Scientist: The target is a DUF5615 domain-containing protein from Chloroflexota: MILLDHCVPRRYLRLLHEWGYDATLITEHIPADAPDRDVIALAIKLGAPLLTADLDFANILDYPPSDYGGIVVIRYEIQHEAEIDQTLQSALDDLYRDDLRGALVIVASGRYRVRR

The starting minibinder is: QPPVDVDEAEFREWLAENGLPGFIEDATYVPGPGVPPDPAWPKYGDEYVILAKQFLRDQARRAQ

A model of the two together, with the target as the first chain:
Amino acid sequence: MILLDHCVPRRYLRLLHEWGYDATLITEHIPADAPDRDVIALAIKLGAPLLTADLDFANILDYPPSDYGGIVVIRYEIQHEAEIDQTLQSALDDLYRDDLRGALVIVASGRYRVRR
Amino acid sequence: QPPVDVDEAEFREWLAENGLPGFIEDATYVPGPGVPPDPAWPKYGDEYVILAKQFLRDQARRAQ
Repeated sequence: MILLDHCVPRRYLRLLHEWGYDATLITEHIPADAPDRDVIALAIKLGAPLLTADLDFANILDYPPSDYGGIVVIRYEIQHEAEIDQTLQSALDDLYRDDLRGALVIVASGRYRVRR
Repeated sequence: QPPVDVDEAEFREWLAENGLPGFIEDATYVPGPGVPPDPAWPKYGDEYVILAKQFLRDQARRAQ
């Protein structure tokens, strides 16, 4: 199950389900204005990867990848939406089963990067 | 051409002190579907920029 942060366009919930991933909005579990530490604590509690558009989560000193089931940060841009969608799907298809735990994944138009 | 002006030796030492000695080299880059390999593989992703800026802020704070 993938947790969607509220900053991610809601259409990704439908897309994740269409791609075969179980996903839920973080706002169904905690308030939309909850601090980032509560967002991350929920992801740890559920053992769930976090999908976010907030680059603050890409700071690995603040959010060490080894502590999480995966942190996926999308560089969302409306003008490149289709390519970003394809890249996100490719990253999840490559990583979700065995390689997403403990990873920081940055998804951009046409490419993604993984750090552990 | 790095996007943040840091002394790389000092930045590597700071990274090592923070438990990240291999950080700069430890990225895997993957082209998306139908995208050719990028010959200008960026050493400097968003997560690099974030830490480089944090290093500079920490450096400035210690100098006060």

All structures and binding outcomes here are computed predictions, not measurements.

Is predicted binding worse or better with E47->D?

Colleague: Better. In the binder's third helix, the shorter aspartate keeps the salt bridges to target R113 and R115 and adds packing against target I106. Binder K43 gains a backbone hydrogen bond to R113. A shorter acid probably fits more snugly here. This variant becomes the reference.

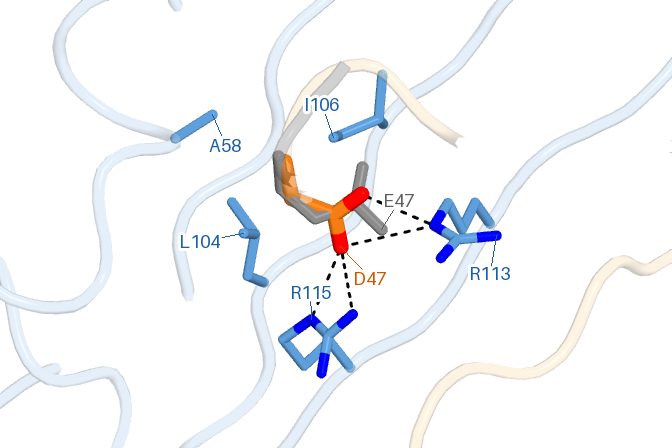
E47->D near target I106, R113 and R115, with the old side chain gray, the new orange and target residues blue. Throughout, dashed lines are the polar contacts of just the one model drawn; the text goes by what most predictions agree on, which may be fewer bonds.

Scientist: Sort P42->V by its prediction: stronger binder, weaker binder or no change.

Colleague: Weaker binder. Proline in helix 2 only grazes target R113. Valine makes a backbone hydrogen bond to it and binder W41 gains contacts, while binder A27 and Y29 lose arginine packing. That trade doesn't clearly explain the decline.

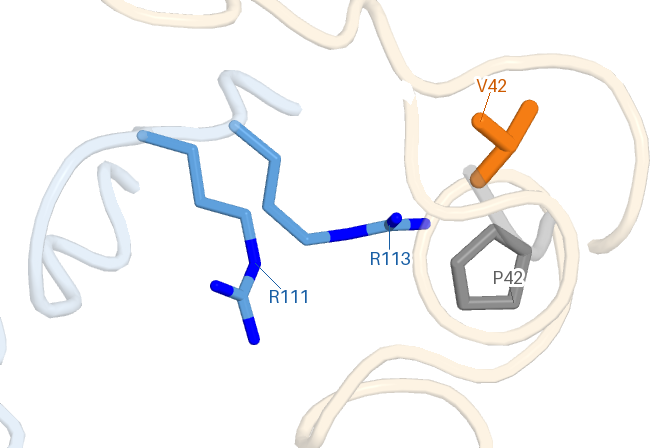
P42->V beside target R111 and R113.

Scientist: Does predicted binding rise after W14->H + F23->Y + P33->S + K43->R?

Colleague: No, it falls sharply, leaving no reliable binding pose. In the reference, binder W14 and F23 cover target L61 and I60. More polar rings may suit that hydrophobic patch poorly, though no mutation is isolated.

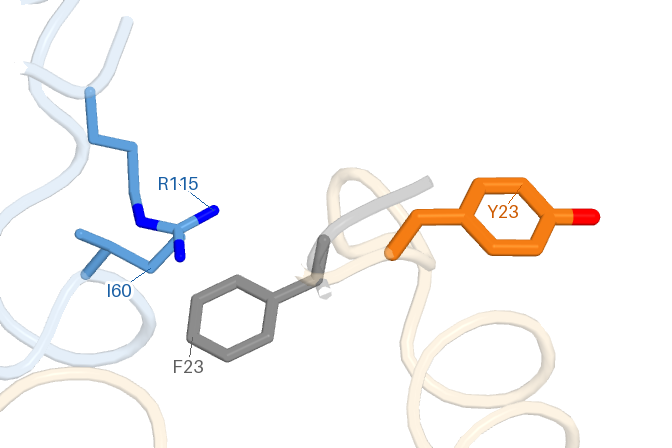
F23->Y overlaid on the reference pose, near target I60 and R115.

Scientist: Is binding expected to be worse or better with G45->S?

Colleague: Worse. Serine in this loop rests against target R113, which glycine hardly reaches, but binder I50 loses contact with target L55. The loop may need glycine's flexibility.

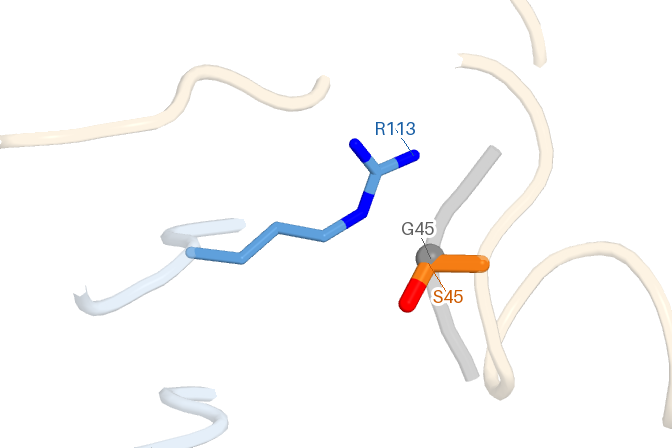
G45->S beside target R113.

Scientist: Stronger, weaker or unchanged with Y29->E + V30->P + G32->P + P33->D?

Colleague: Much weaker, as modelled. E29 gains a salt bridge to target R111 but leaves R113, and D33 loses target Q86 and S90. The backbone hydrogen bonds to target Y112 and G110 disappear. Proline has no amide hydrogen, so disrupted strand pairing is a likely contributor.

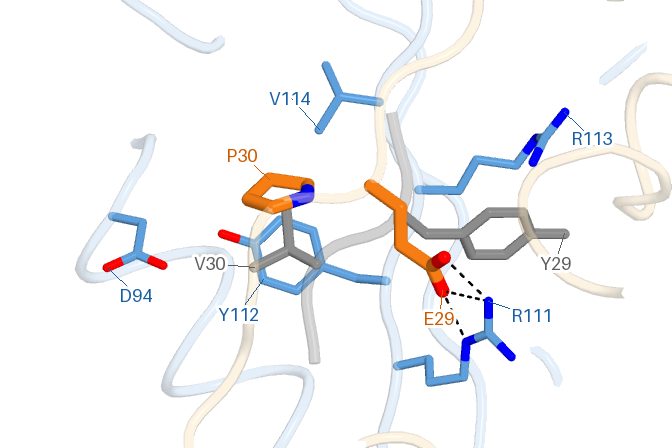
Y29->E + V30->P near target R111, Y112 and R113.

Scientist: Determine whether predicted binding rises after V30->I + G32->L + P42->E.

Colleague: Yes, it rises. I30 preserves the strand pairing with target Y112. In the following loop, L32 keeps glycine's backbone bond to target G110 and adds packing against Q86 and T87 on a target helix, plausibly filling empty space. E42 makes a backbone hydrogen bond to target R113 and binder W41 gains packing, although similar changes accompany the unfavorable P42->V. All three mutations enter the reference, with credit unresolved.

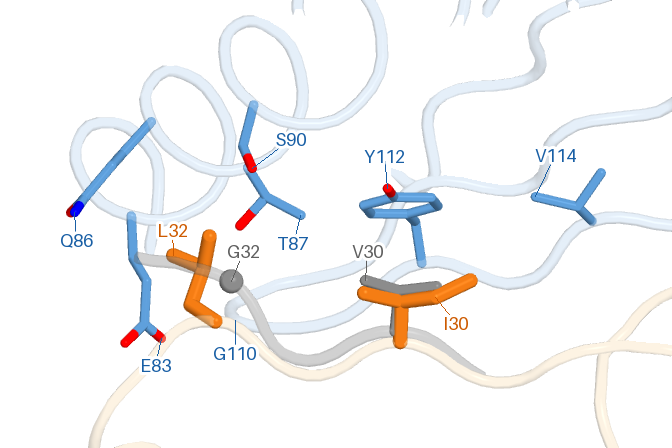
G32->L + V30->I near target Q86, T87, G110 and Y112.

Scientist: Is modelled binding worse or better with F23->E + P31->Q + L32->G + I50->A?

Colleague: Far worse, with no dependable pose. Binder F23, L32 and I50 all supply packing in the reference, I50 against target D56 and N59. Removing so much hydrophobic bulk probably undermines the interface.

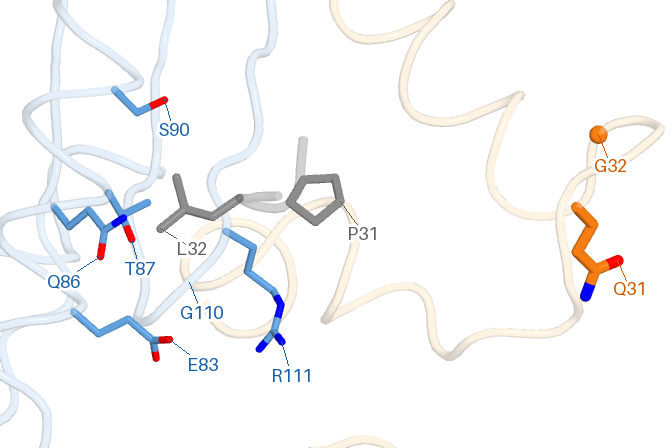
L32->G + P31->Q overlaid on the reference pose, near target Q86, T87, G110 and R111.

Scientist: How would you classify A27->V + T28->V + P31->Y + Q54->R?

Colleague: A stronger predicted binder, and the new reference. V27 lies against target R113 and R115, and Y31 against target R111, where their predecessors only brush past. V28 retains the backbone pairing with target V114. In helix 3, R54 exchanges a hydrogen bond to target N59 for packing on target L61 and a salt bridge to D62. Both fuller coverage of the arginines and the new charge pair could help.

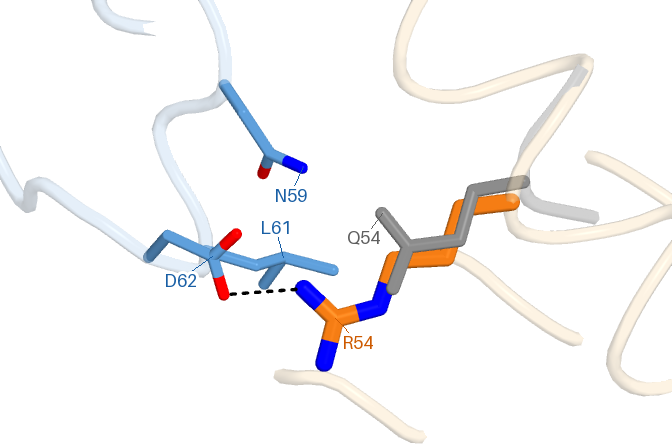
Q54->R near target N59, L61 and D62.

Scientist: Does computed binding rise after V4->F + I30->V + G45->S + R54->Q?

Colleague: No, it falls. Position 4 still has no stable target contact, and V30 keeps the strand pairing. Q54 gives up the bridge to target D62 and returns to N59. S45 hydrogen-bonds to target R113, while binder W41 and E42 lose their backbone bonds to it. Since G45->S is also unfavorable alone, it may contribute here.

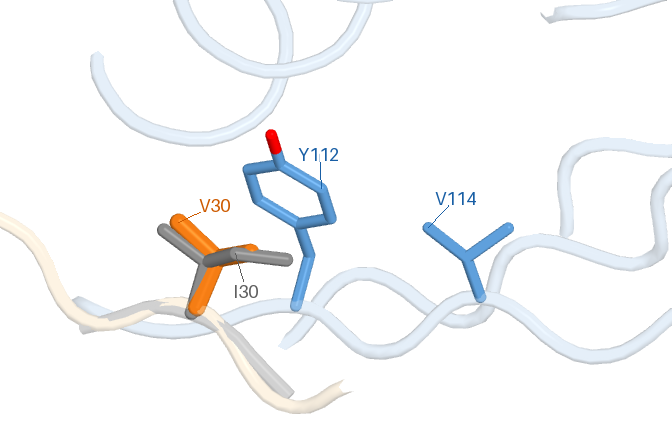
I30->V beside target Y112 and V114.

Scientist: Worse or better with V28->L + I30->A + G45->A + D47->A?

Colleague: Far worse in the prediction, and the binder cannot be placed reliably. A47 cannot form salt bridges to target R113 and R115, and A30 offers target Y112 less surface. Either loss could matter, as could replacing the loop glycine.

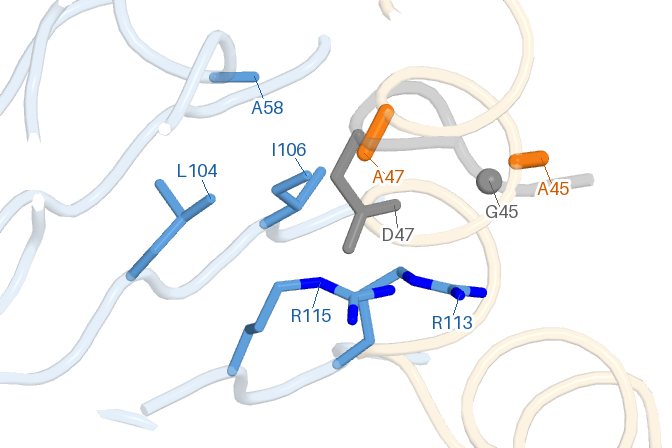
D47->A + G45->A overlaid on the reference pose, near target I106, R113 and R115.

Scientist: Sort L32->G + E42->V + D47->E: stronger, weaker or no change.

Colleague: Much weaker predicted binding. G32 keeps its backbone bond but loses leucine's packing, V42 loses the bond to target R113, and E47 bridges only R113, leaving target I106 and R115. This fits the earlier preference for aspartate, although the effects are mixed together.

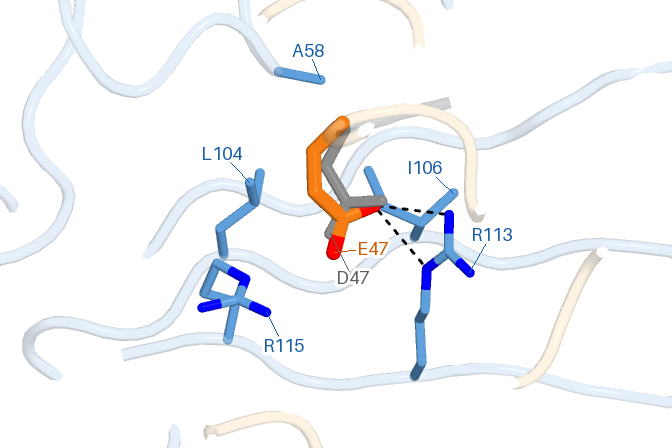
D47->E near target I106, R113 and R115.

Scientist: Determine whether modelled binding rises after V27->T + W41->F + E42->L.

Colleague: No, it falls steeply. T27 gains hydrogen bonds to target R113 and V114 but loses packing on R115. F41 and L42 retain their predecessors' contacts, while binder D47 loses packing on target R113. These modest changes don't explain so large a drop.

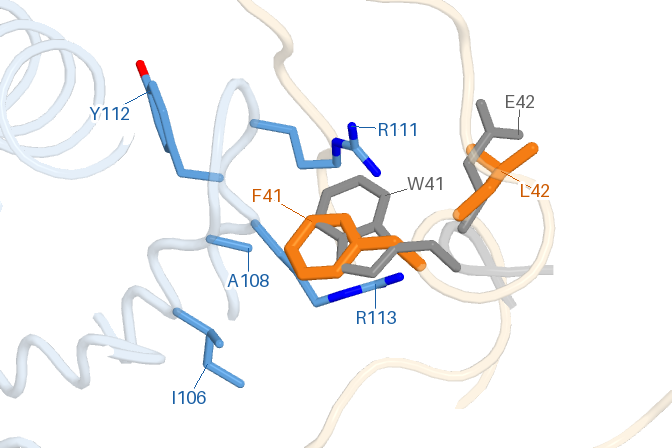
W41->F + E42->L near target A108, R111, Y112 and R113.

Scientist: Is predicted binding worse or better with I30->Y + D38->E + I50->P?

Colleague: Far worse, without a trustworthy pose. Proline may distort helix 3, tyrosine may crowd target Y112, and the longer acid may misalign the loop's salt bridge to target R111.

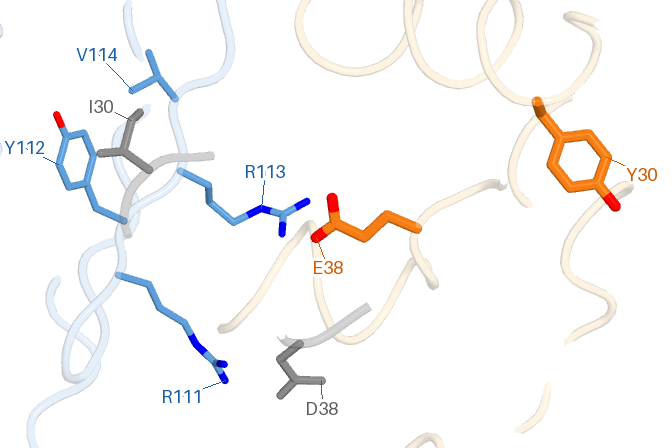
I30->Y + D38->E overlaid on the reference pose, near target R111 and Y112.

Scientist: Which category does L20->Q + D38->P + E42->D fall into?

Colleague: A much weaker predicted binder, with uncertain placement. Q20 puts a polar group where leucine covers target I60 and L61, and P38 removes the charge paired with target R111. Both are plausible costs.

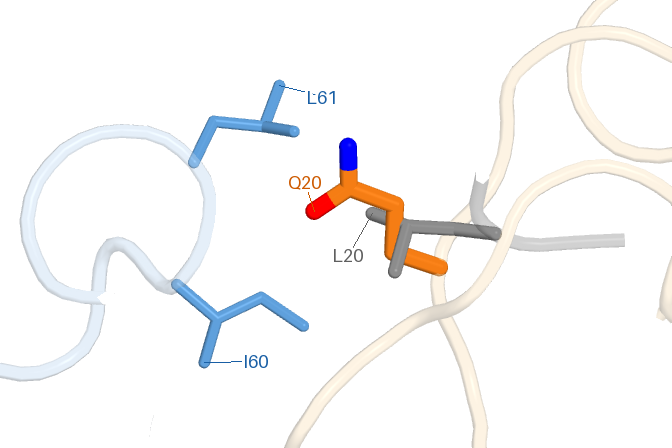
L20->Q overlaid on the reference pose, near target I60 and L61.

Scientist: Is binding expected to rise after F23->S + I30->L + K43->R + R54->M?

Colleague: No, it drops a long way, and no convincing pose emerges. S23 lacks the ring that lies against target I60 and R115, and neutral M54 cannot form a salt bridge with target D62. Their separate effects are unknown.

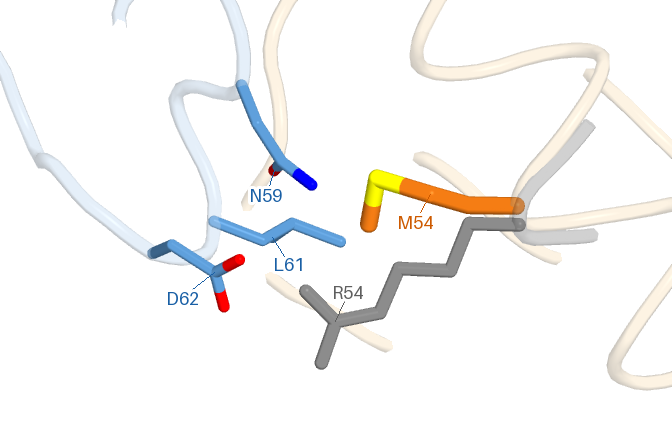
R54->M overlaid on the reference pose, near target N59, L61 and D62.

Scientist: Is computed binding worse or better with W14->Q + L32->Y + E42->K?

Colleague: Far worse, with the pose unresolved. Q14 removes aromatic cover from target L61, Y32 may be too bulky for leucine's place, and K42 brings positive charge near target R113. Any could contribute.

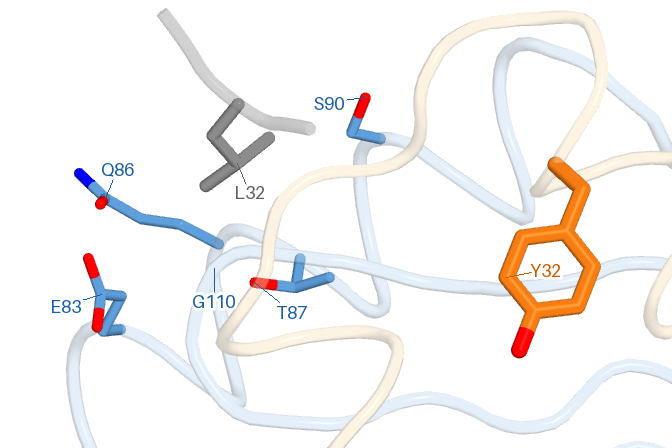
L32->Y overlaid on the reference pose, near target Q86, T87 and G110.

Scientist: Stronger, weaker or unchanged with F23->W + V27->Q + D38->Y + D47->S?

Colleague: Much weaker by prediction, again without reliable placement. The acids that pair with target R111, R113 and R115 are gone, which probably hurts. W23 and Q27 may also disturb the packing around R115.

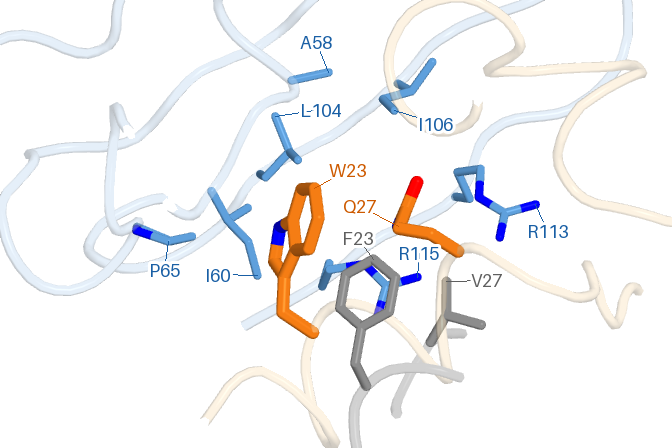
F23->W + V27->Q overlaid on the reference pose, near target I60, R113 and R115.

Scientist: Which design comes out best overall?

Colleague: The one carrying A27->V + T28->V + V30->I + P31->Y + G32->L + P42->E + E47->D + Q54->R. It has a confidently modelled interface and is predicted to bind far better than the start. Its sequence is: QPPVDVDEAEFREWLAENGLPGFIEDVVYIYLPGVPPDPAWEKYGDDYVILAKRFLRDQARRAQ

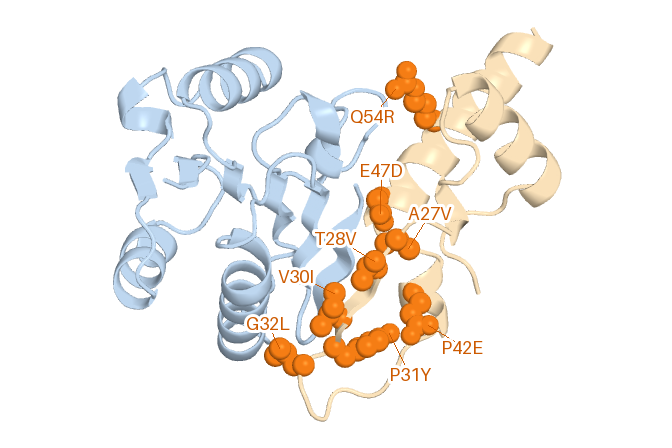
The final complex, with the target pale blue, the binder pale orange and side chains that differ from the start as orange spheres.

Scientist: What does this target want from a binder?

Colleague: The predictions favor backbone pairing from binder positions 28, 30 and 32 to target V114, Y112 and G110, with aliphatic side chains there and leucine at 32 reaching the target helix.

They favor complementary charges: binder D38 with target R111, binder D46 with target R75, binder R54 with target D62, and binder D47 with target R113 and R115. Aspartate over glutamate at 47 is the only gain isolated to one mutation.

They also favor hydrophobic cover, with binder W14, L20, F23 and L51 over target I60 and L61, binder I50 beside target N59, and binder V27, Y31 and W41 against the target's arginines.

They argue against replacing binder G45, putting proline at the pairing positions or in helix 3, removing the paired acids, or making the packing residues small or polar. Most of those warnings come from combined mutations, so individual blame remains uncertain.